The target is a DUF5615 domain-containing protein from bacteria.

Target sequence: MKLLFDQNLSFRLVKALQVEYPDSQHVRDVGLGEASDEAVWRYAAEHGYTVVTKDADFHQRSFLFGAPPKVVWLRCGNASTQVIETLLHRHYKDLLQFSANEEGSFLVIE

Starting nanobody, numbered sequentially along the chain: QVQLVESGGGLVQAGGSLRLSCAASGFTYPVWRMEWYRQAPGKEREGLASIDADGHGTRYADSVKGRFTISRDNAKNTVYLQMNSLKPEDTAVYYCNVLLELSEGARLLYWGQGTQVTVSA

Backbone model:
């Protein structure tokens, strides 16, 4: 499964998580660093990414349009990049189950 | 297959009442939370009420507090929204959702298809 990290997450997560989440990208690294949420949404759907975000904004899009793309919402407040890395490591099996779930479009991690 | 089926919507005159139901089925993970939302034409979706699995944690949006009451039947995985003193501004499609506990700190979110509520003047 490949992740697309939203602008509000550190681009350093790509390398830090490359063993469990290979081929993951940050929006800045695919030319979407200043793009609208709609543009990020379309890109993720077209290229098979799961969007990872701290913002509730993708909750509304997931509600209206469903998957693709799948969305992972990190409800972690102002957590450091190290805490976010730890959350994604700890929930690796949960994300695998979510990825395999045909009907699931939205996963909440906190 | 996870299914949420909303029912109880319809046409009602202002000042009237409706009771919505949402039955959740088709899952093996425990329910963590169930919620009601609505969306009026041309507006963003609005969260209305939520209830925790144990029934103690109810929360309401200011726009409906005092008029709407969320409740659940734990044995049936069904939540209800009692809507009193309805206003034309309450006209919307009403949706329920369920948050299923995948593990501690990880929840899957599923939505129902919605039920129309129309409040005439």
């Amino acid at each position: 499964m490949k992740l697309l990290f939203d602008q509000n997450l550190s681009f350093r997560l790509v390398k830090a998580l490359q063993v469990e989440y290979p081929d993951s990208q940050h929006v800045r690294d695919v030319g979407l660093g200043e793009a609208s949420d709609e543009a990020v949404w379309r890109y993720a759907a077209e290229h098979g990414y799961t969007v990872v975000t701290k913002d509730a904004d993708f909750h509304q899009r997931s509600f209206l349009f469903g998957a693709p793309p799948k969305v992972v919402w990190l409800r972690c407040g102002n957590a450091s990049t190290q805490v976010i890395e730890t959350l994604l490591h700890r929930h690796y099996k949960d994300l695998l189950q979510f990825s395999a779930n045909e009907e699931g479009s939205f996963l909440v991690i906190e | 297959q996870v299914q949420l089926v909303e029912s109880g919507g319809g046409l009602v005159q202002a000042g009237g009442s409706l009771r919505l139901s949402c039955a959740a089925s088709g899952f093996t993970y425990p329910v963590w939370r169930m919620e009601w939302y609505r969306q009026a034409p041309g507006k963003e979706r609005e969260g209305l009420a939520s209830i925790d699995a144990d029934g103690h944690g109810t929360r309401y949006a200011d726009s409906v507090k005092g008029r709407f009451t969320i409740s659940r039947d734990n044995a049936k995985n069904t939540v209800y929204l009692q809507m009193n003193s309805l206003k034309p501004e309450d006209t919307a499609v009403y949706y329920c959702n369920v948050l299923l506990e995948l593990s501690e700190g990880a929840r899957l979110l599923y939505w129902g298809q919605g039920t129309q509520v129309t409040v005439s003047a």

Every structure and binding outcome here comes from prediction, and nothing has been measured.

## Variant 1

Q: What do G105R, L108F and L109I, all in the binder's CDR3, do to the starting design?

A: Predicted affinity decreases sharply. Originally, binder G105 and L109 form backbone hydrogen bonds with target E110 and F106, at the end of and within a strand. Binder L108 rests against target F98 and L107, and L109 against H59 and F106. The variant cannot be placed reliably. Added bulk or branching may disturb this close pairing, but no single mutation can be blamed.

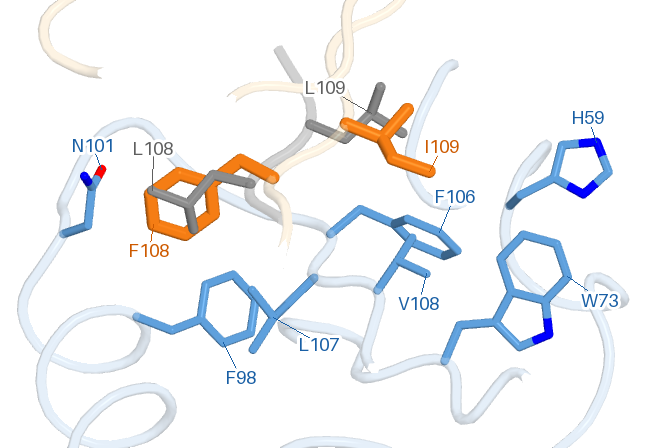
L108F and L109I near target F98, F106 and L107, with old side chains gray, new ones orange and target residues blue. Each close-up shows one of several predicted models, with close polar atoms joined by dashes; the text follows the consensus of the predictions, so the two can differ.

## Variant 2

Q: How does the starting design respond to S103K, L108F and L109G?

A: It ranks far worse, with no dependable binding mode. Binder S103 normally hydrogen-bonds to D94 on a target helix. Lysine complements that acid's charge but is much longer, while glycine at 109 removes the side chain covering target F106. Either could contribute, as could L108F.

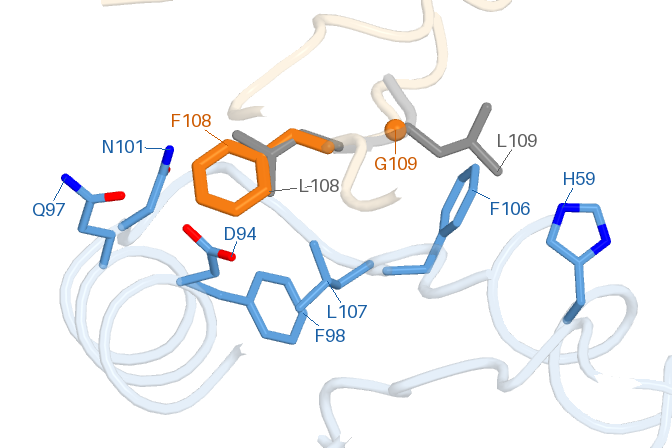
L108F and L109G beside target H59, F98, F106 and L107.

## Variant 3

Q: What is the effect of S103T, G105M and R107Q in CDR3?

A: The predicted effect is negative. Binder T103 keeps the hydrogen bond to target D94. M105 reaches target H91, but its backbone bond to target E110 is gone. Neutral Q107 still pairs with the backbone of target V108 and loses arginine's salt bridge to E110. Letting go of E110 in both places may explain the decline. The starting design stays.

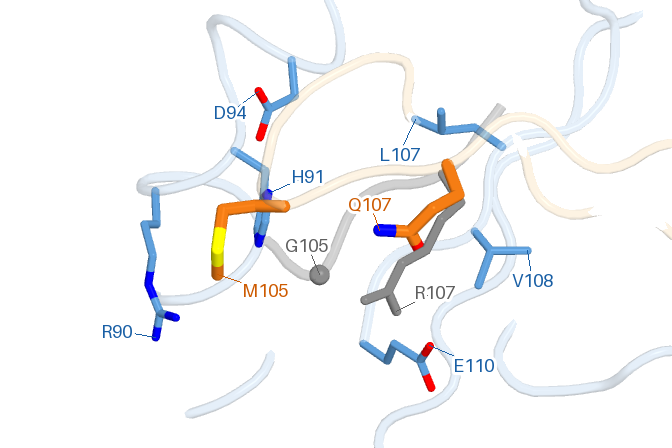
R107Q and G105M near target H91, V108 and E110.

## Variant 4

Q: What happens when Y29V in CDR1 accompanies G105V?

A: The variant is predicted to bind much more weakly, and its position on the target is uncertain. Binder Y29 only grazed target Q97, so suspicion falls more on G105V. Branched valine may not allow the backbone shape with which glycine meets target E110.

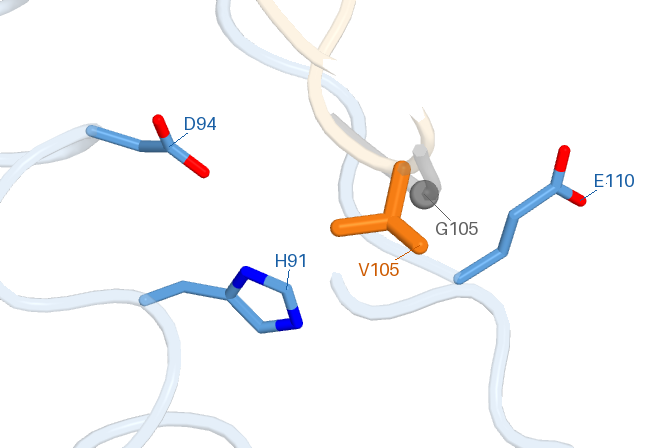
G105V with target H91, D94 and E110.

## Variant 5

Q: And if G105V is paired with A106G?

A: This is predicted to be strongly deleterious too, and no trustworthy complex emerges. Glycine at binder position 106 removes the methyl group that touched target D94. G105V is shared with the previous variant, which adds to the case against it without isolating it.

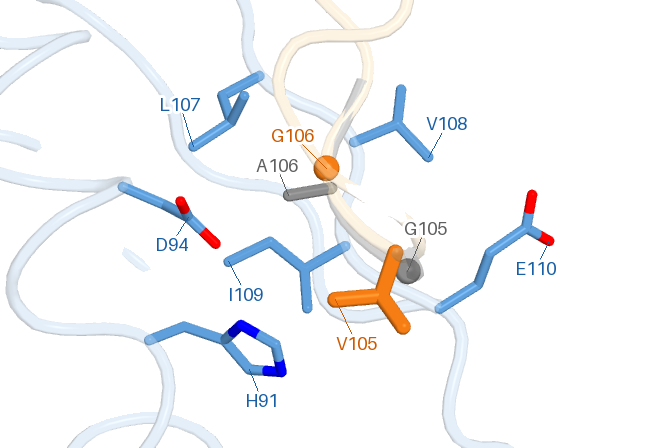
G105V and A106G near target D94, I109 and E110.

## Variant 6

Q: How do P30S in CDR1 and Y110I in CDR3 fare?

A: Predicted affinity increases, making this the best design so far. Binder Y110 hydrogen-bonded to target N101 and lay against loop residues E103 and G104. The smaller isoleucine keeps only E103, while binder L108 picks up G104 and loses target L107. Neither proline nor serine at 30 touches the target consistently. These contacts do not explain the gain, and both mutations carry forward.

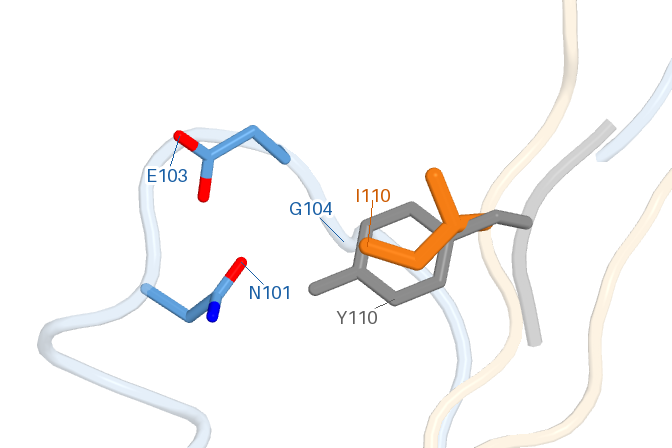
Y110I beside target N101, E103 and G104.

## Variant 7

Q: What do Y29M and S103N do to this design?

A: They make it rank much worse. In the best design so far, binder Y29 hydrogen-bonds to target Q97, and S103 to target D94. Methionine lacks tyrosine's hydroxyl, and asparagine offers its donor at a different reach from serine. Both bonds may suffer, though the modelled complex is too uncertain to tell.

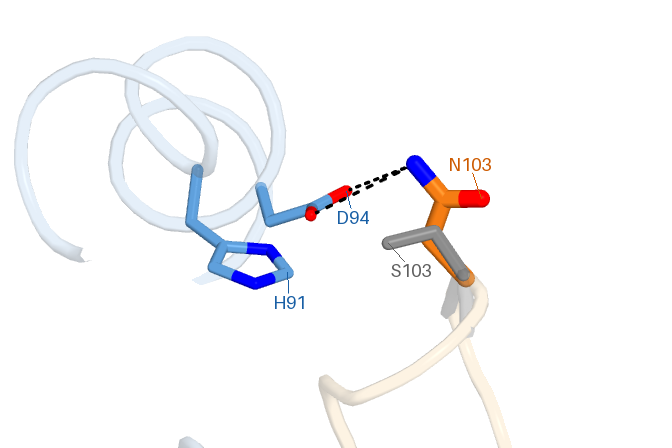
S103N near target H91 and D94.

## Variant 8

Q: What follows from E104K and A106H in CDR3?

A: The predicted effect is strongly negative, and the binder finds no convincing placement. Binder E104 only brushed target H91, whereas A106 sat against target D94. A histidine ring may be too large there, although the charge reversal at 104 could also matter.

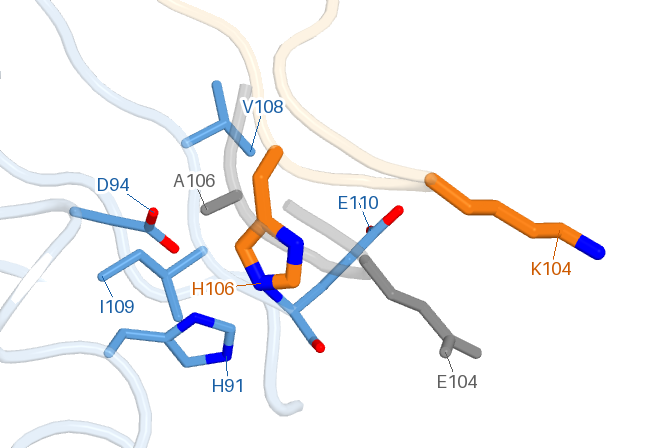
A106H and E104K near target H91, D94 and I109.

## Variant 9

Q: How does the binder take two tyrosines, G105Y and I110Y?

A: Predicted affinity falls steeply. Yet binder Y105 preserves the backbone bond to target E110, and Y110 touches target E103 and G104, displacing binder L108 from the latter. The contacts offer little explanation. Tyrosine at 110 merely restores the starting residue, so strain from replacing G105 is a plausible cause.

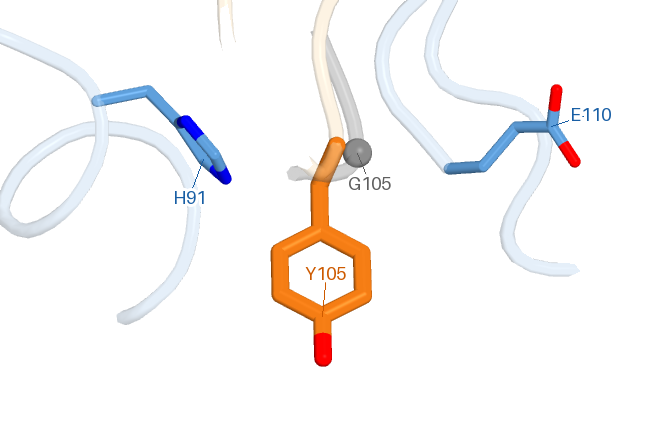
G105Y beside target H91 and E110.

## Variant 10

Q: What about the consecutive mutations S103D, E104D and G105R?

A: Together they are predicted to be highly deleterious, leaving the binding mode unresolved. Aspartate at binder position 103 would face target D94, trading a hydrogen bond for likely repulsion. E104D shortens a side chain that hardly reached the target, and G105R again replaces the glycine bonded to target E110. Their shares cannot be separated.

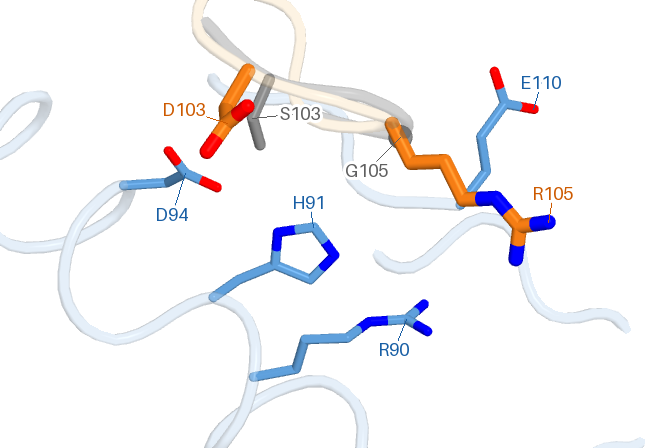
G105R and S103D with target H91, D94 and E110.

## Variant 11

Q: What is the result of R107G, L109M and I110Y in CDR3?

A: The variant is predicted to bind more tightly and becomes the best design so far. Binder M109 retains leucine's backbone bond and side-chain contact with target F106, and also reaches W73 and V108. Flexible methionine seems to suit this hydrophobic face of the target's strands. Binder Y110 lies against target G104, where isoleucine touched E103.

G107 keeps the backbone bond to target V108 and gives up the salt bridge to target E110, but CDR1 steps in. Binder W32 now touches E110, R33 forms a salt bridge with it, and E35 forms another with target R75. Removing the arginine may have made room, a compensation not seen with R107Q. All three mutations carry forward and share the credit.

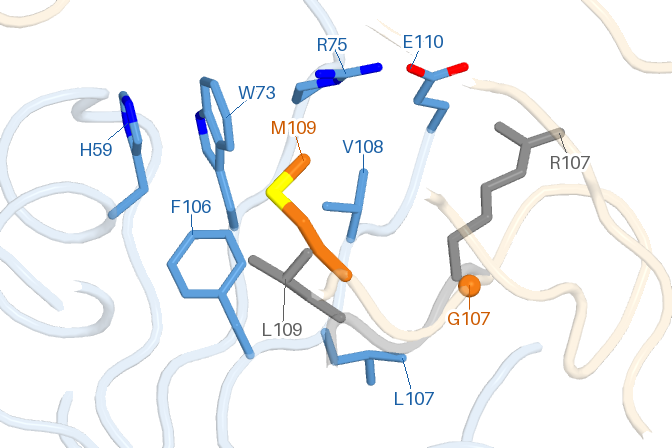
L109M and R107G among target W73, R75, F106, V108 and E110.

## Variant 12

Q: What do S103R and Y110L do on this background?

A: The design ranks far worse. Binder R103 replaces serine's hydrogen bond with a salt bridge to target D94, which looks attractive, while L110 scarcely reaches the target loop where tyrosine touched G104. The loss could come from that looser contact or from accommodating a long arginine. A new salt bridge does not guarantee a better prediction.

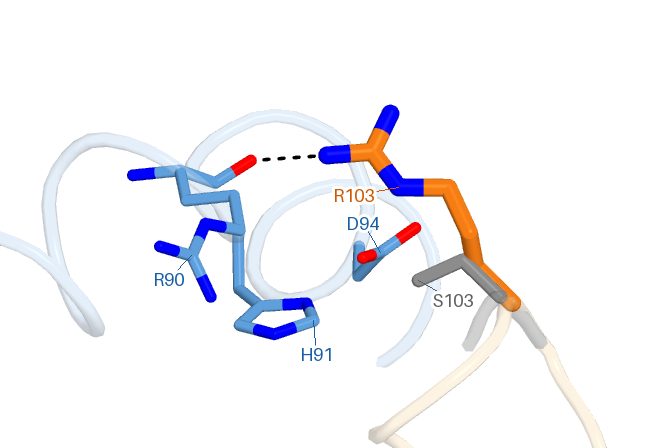
S103R near target R90, H91 and D94.

## Variant 13

Q: How do E104Y and G107V affect the best design so far?

A: Predicted affinity decreases greatly. Binder Y104, like the glutamate, only skims target H91. V107 keeps the backbone bond to target V108 and adds side-chain contact with it. However, binder W32 and R33 lose target E110, and E35 loses target R75. This fits the idea that a side chain at 107 keeps CDR1 away, though E104Y may contribute.

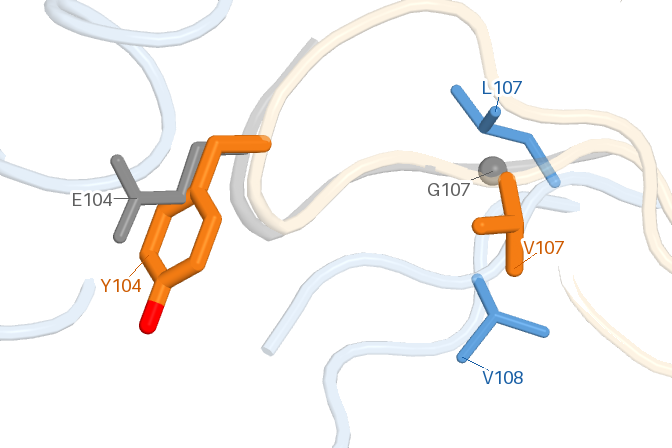
G107V and E104Y, shown with target L107 and V108.

## Variant 14

Q: What comes of Y29R in CDR1 together with L102V in CDR3?

A: The pair is predicted to be beneficial, giving a new best design so far. Binder Y29 had only slight contact with target N101, whereas arginine lies along target E103 and forms a salt bridge with it. Binder L108 also gains E103, and V102 touches target D94 as leucine did. Framework R45 and Y95 of the binder lose target F63. The new charge pair is the likelier source of the gain, but it is not isolated, and both mutations are kept.

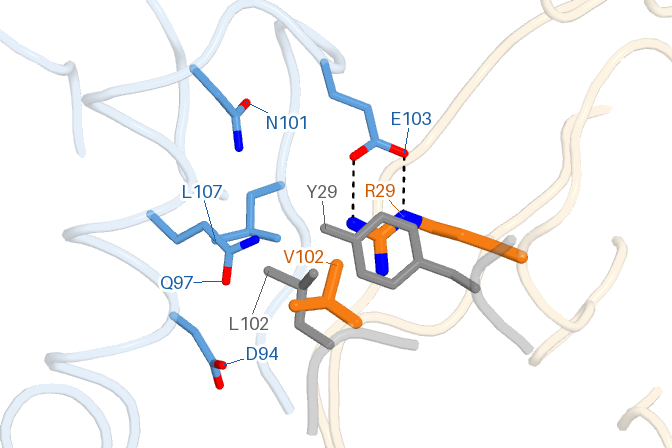
L102V and Y29R near target D94, N101 and E103.

## Variant 15

Q: What happens with L99Y, A106N and M109D in CDR3?

A: Much weaker binding is predicted, without a reliable structure for the complex. Aspartate at binder position 109 would put a charge against target W73, F106 and V108, where methionine made nonpolar contacts. L99Y enlarges a residue already touching target V108, and A106N enlarges one lying near target D94 and I109. Burying the charge is a likely penalty, and crowding may add to it.

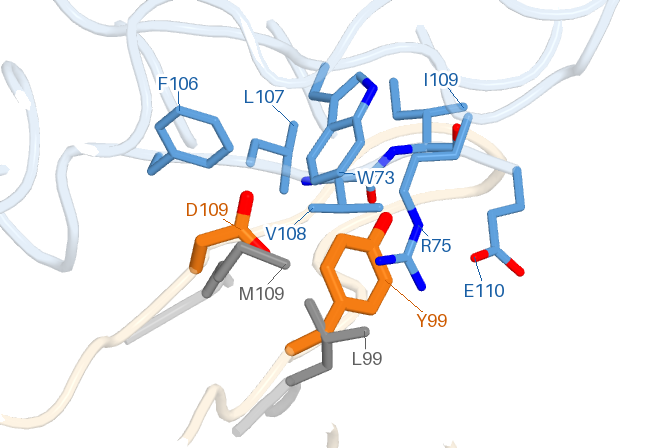
M109D and L99Y laid onto the earlier design's pose, with target W73, F106 and V108.

## Variant 16

Q: What is the effect of the basic substitutions G105R and G107K?

A: The predicted effect is severely negative, and the binder cannot be positioned with confidence. Positive charges might seem suited to target E110, but these binder glycines bond through their backbones to target E110 and V108. Long side chains could distort that pairing or obstruct CDR1.

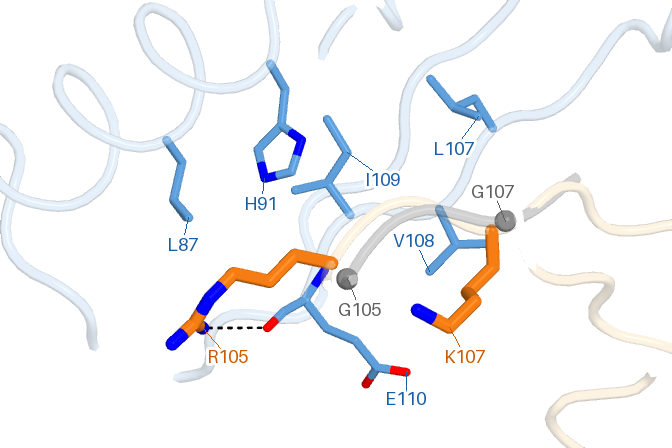
G105R and G107K near target V108, I109 and E110.

## Variant 17

Q: How does the design fare with the smaller side chains of R29A and L108V?

A: It ranks much worse. Binder A29 has no lasting contact, so the salt bridge to target E103 disappears. Valine at binder position 108 still touches target F98, but loses leucine's contacts with target E103 and L107. Binder M109 also slips away from target W73 and V108. Both mutations plausibly loosen the interface, and neither is kept.

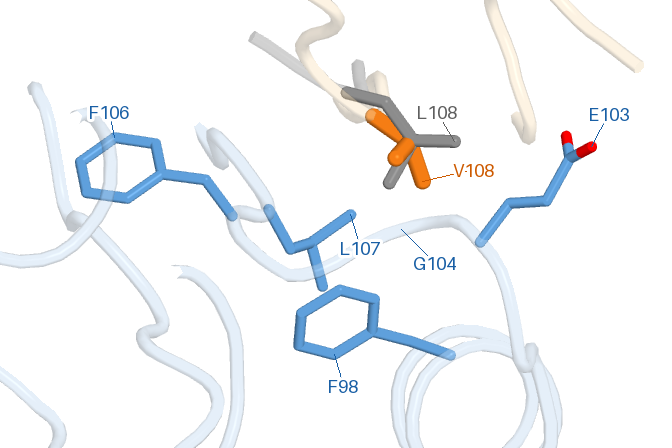
L108V beside target F98, E103 and L107.

## The best design and what the target favors

Variant 14 is the best overall and ranks far better than the start. Its interface is predicted with confidence, and it carries Y29R, P30S, L102V, R107G and L109M.

Final sequence: QVQLVESGGGLVQAGGSLRLSCAASGFTRSVWRMEWYRQAPGKEREGLASIDADGHGTRYADSVKGRFTISRDNAKNTVYLQMNSLKPEDTAVYYCNVLLEVSEGAGLMYWGQGTQVTVSA

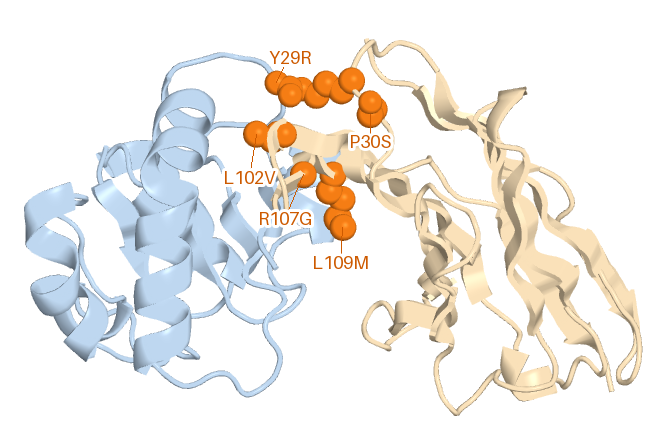
The final complex, with the target pale blue, the binder pale orange and side chains that differ from the start as orange spheres.

The predictions favor a CDR3 that runs along the target's strand, with binder positions 105, 107 and 109 bonding to the backbones of target E110, V108 and F106. They favor glycine at 105 and 107, leucine at 108 against target F98 and L107, and methionine at 109 over target W73, F106 and V108.

Around this core, they favor a small serine at binder position 103 for target D94, and CDR1 charges that complement the target: R29 for E103, R33 for E110 and E35 for R75. The binder's framework covers a target helix, with R45 and W111 at H59, W111 at F63 and Q39 at Q60.

Because the mutations came in groups, these preferences are inferred. The predictions argue against replacing binder G105, adding a side chain at 107, enlarging 103 or 106, swapping out L108, or putting a charge or glycine at 109.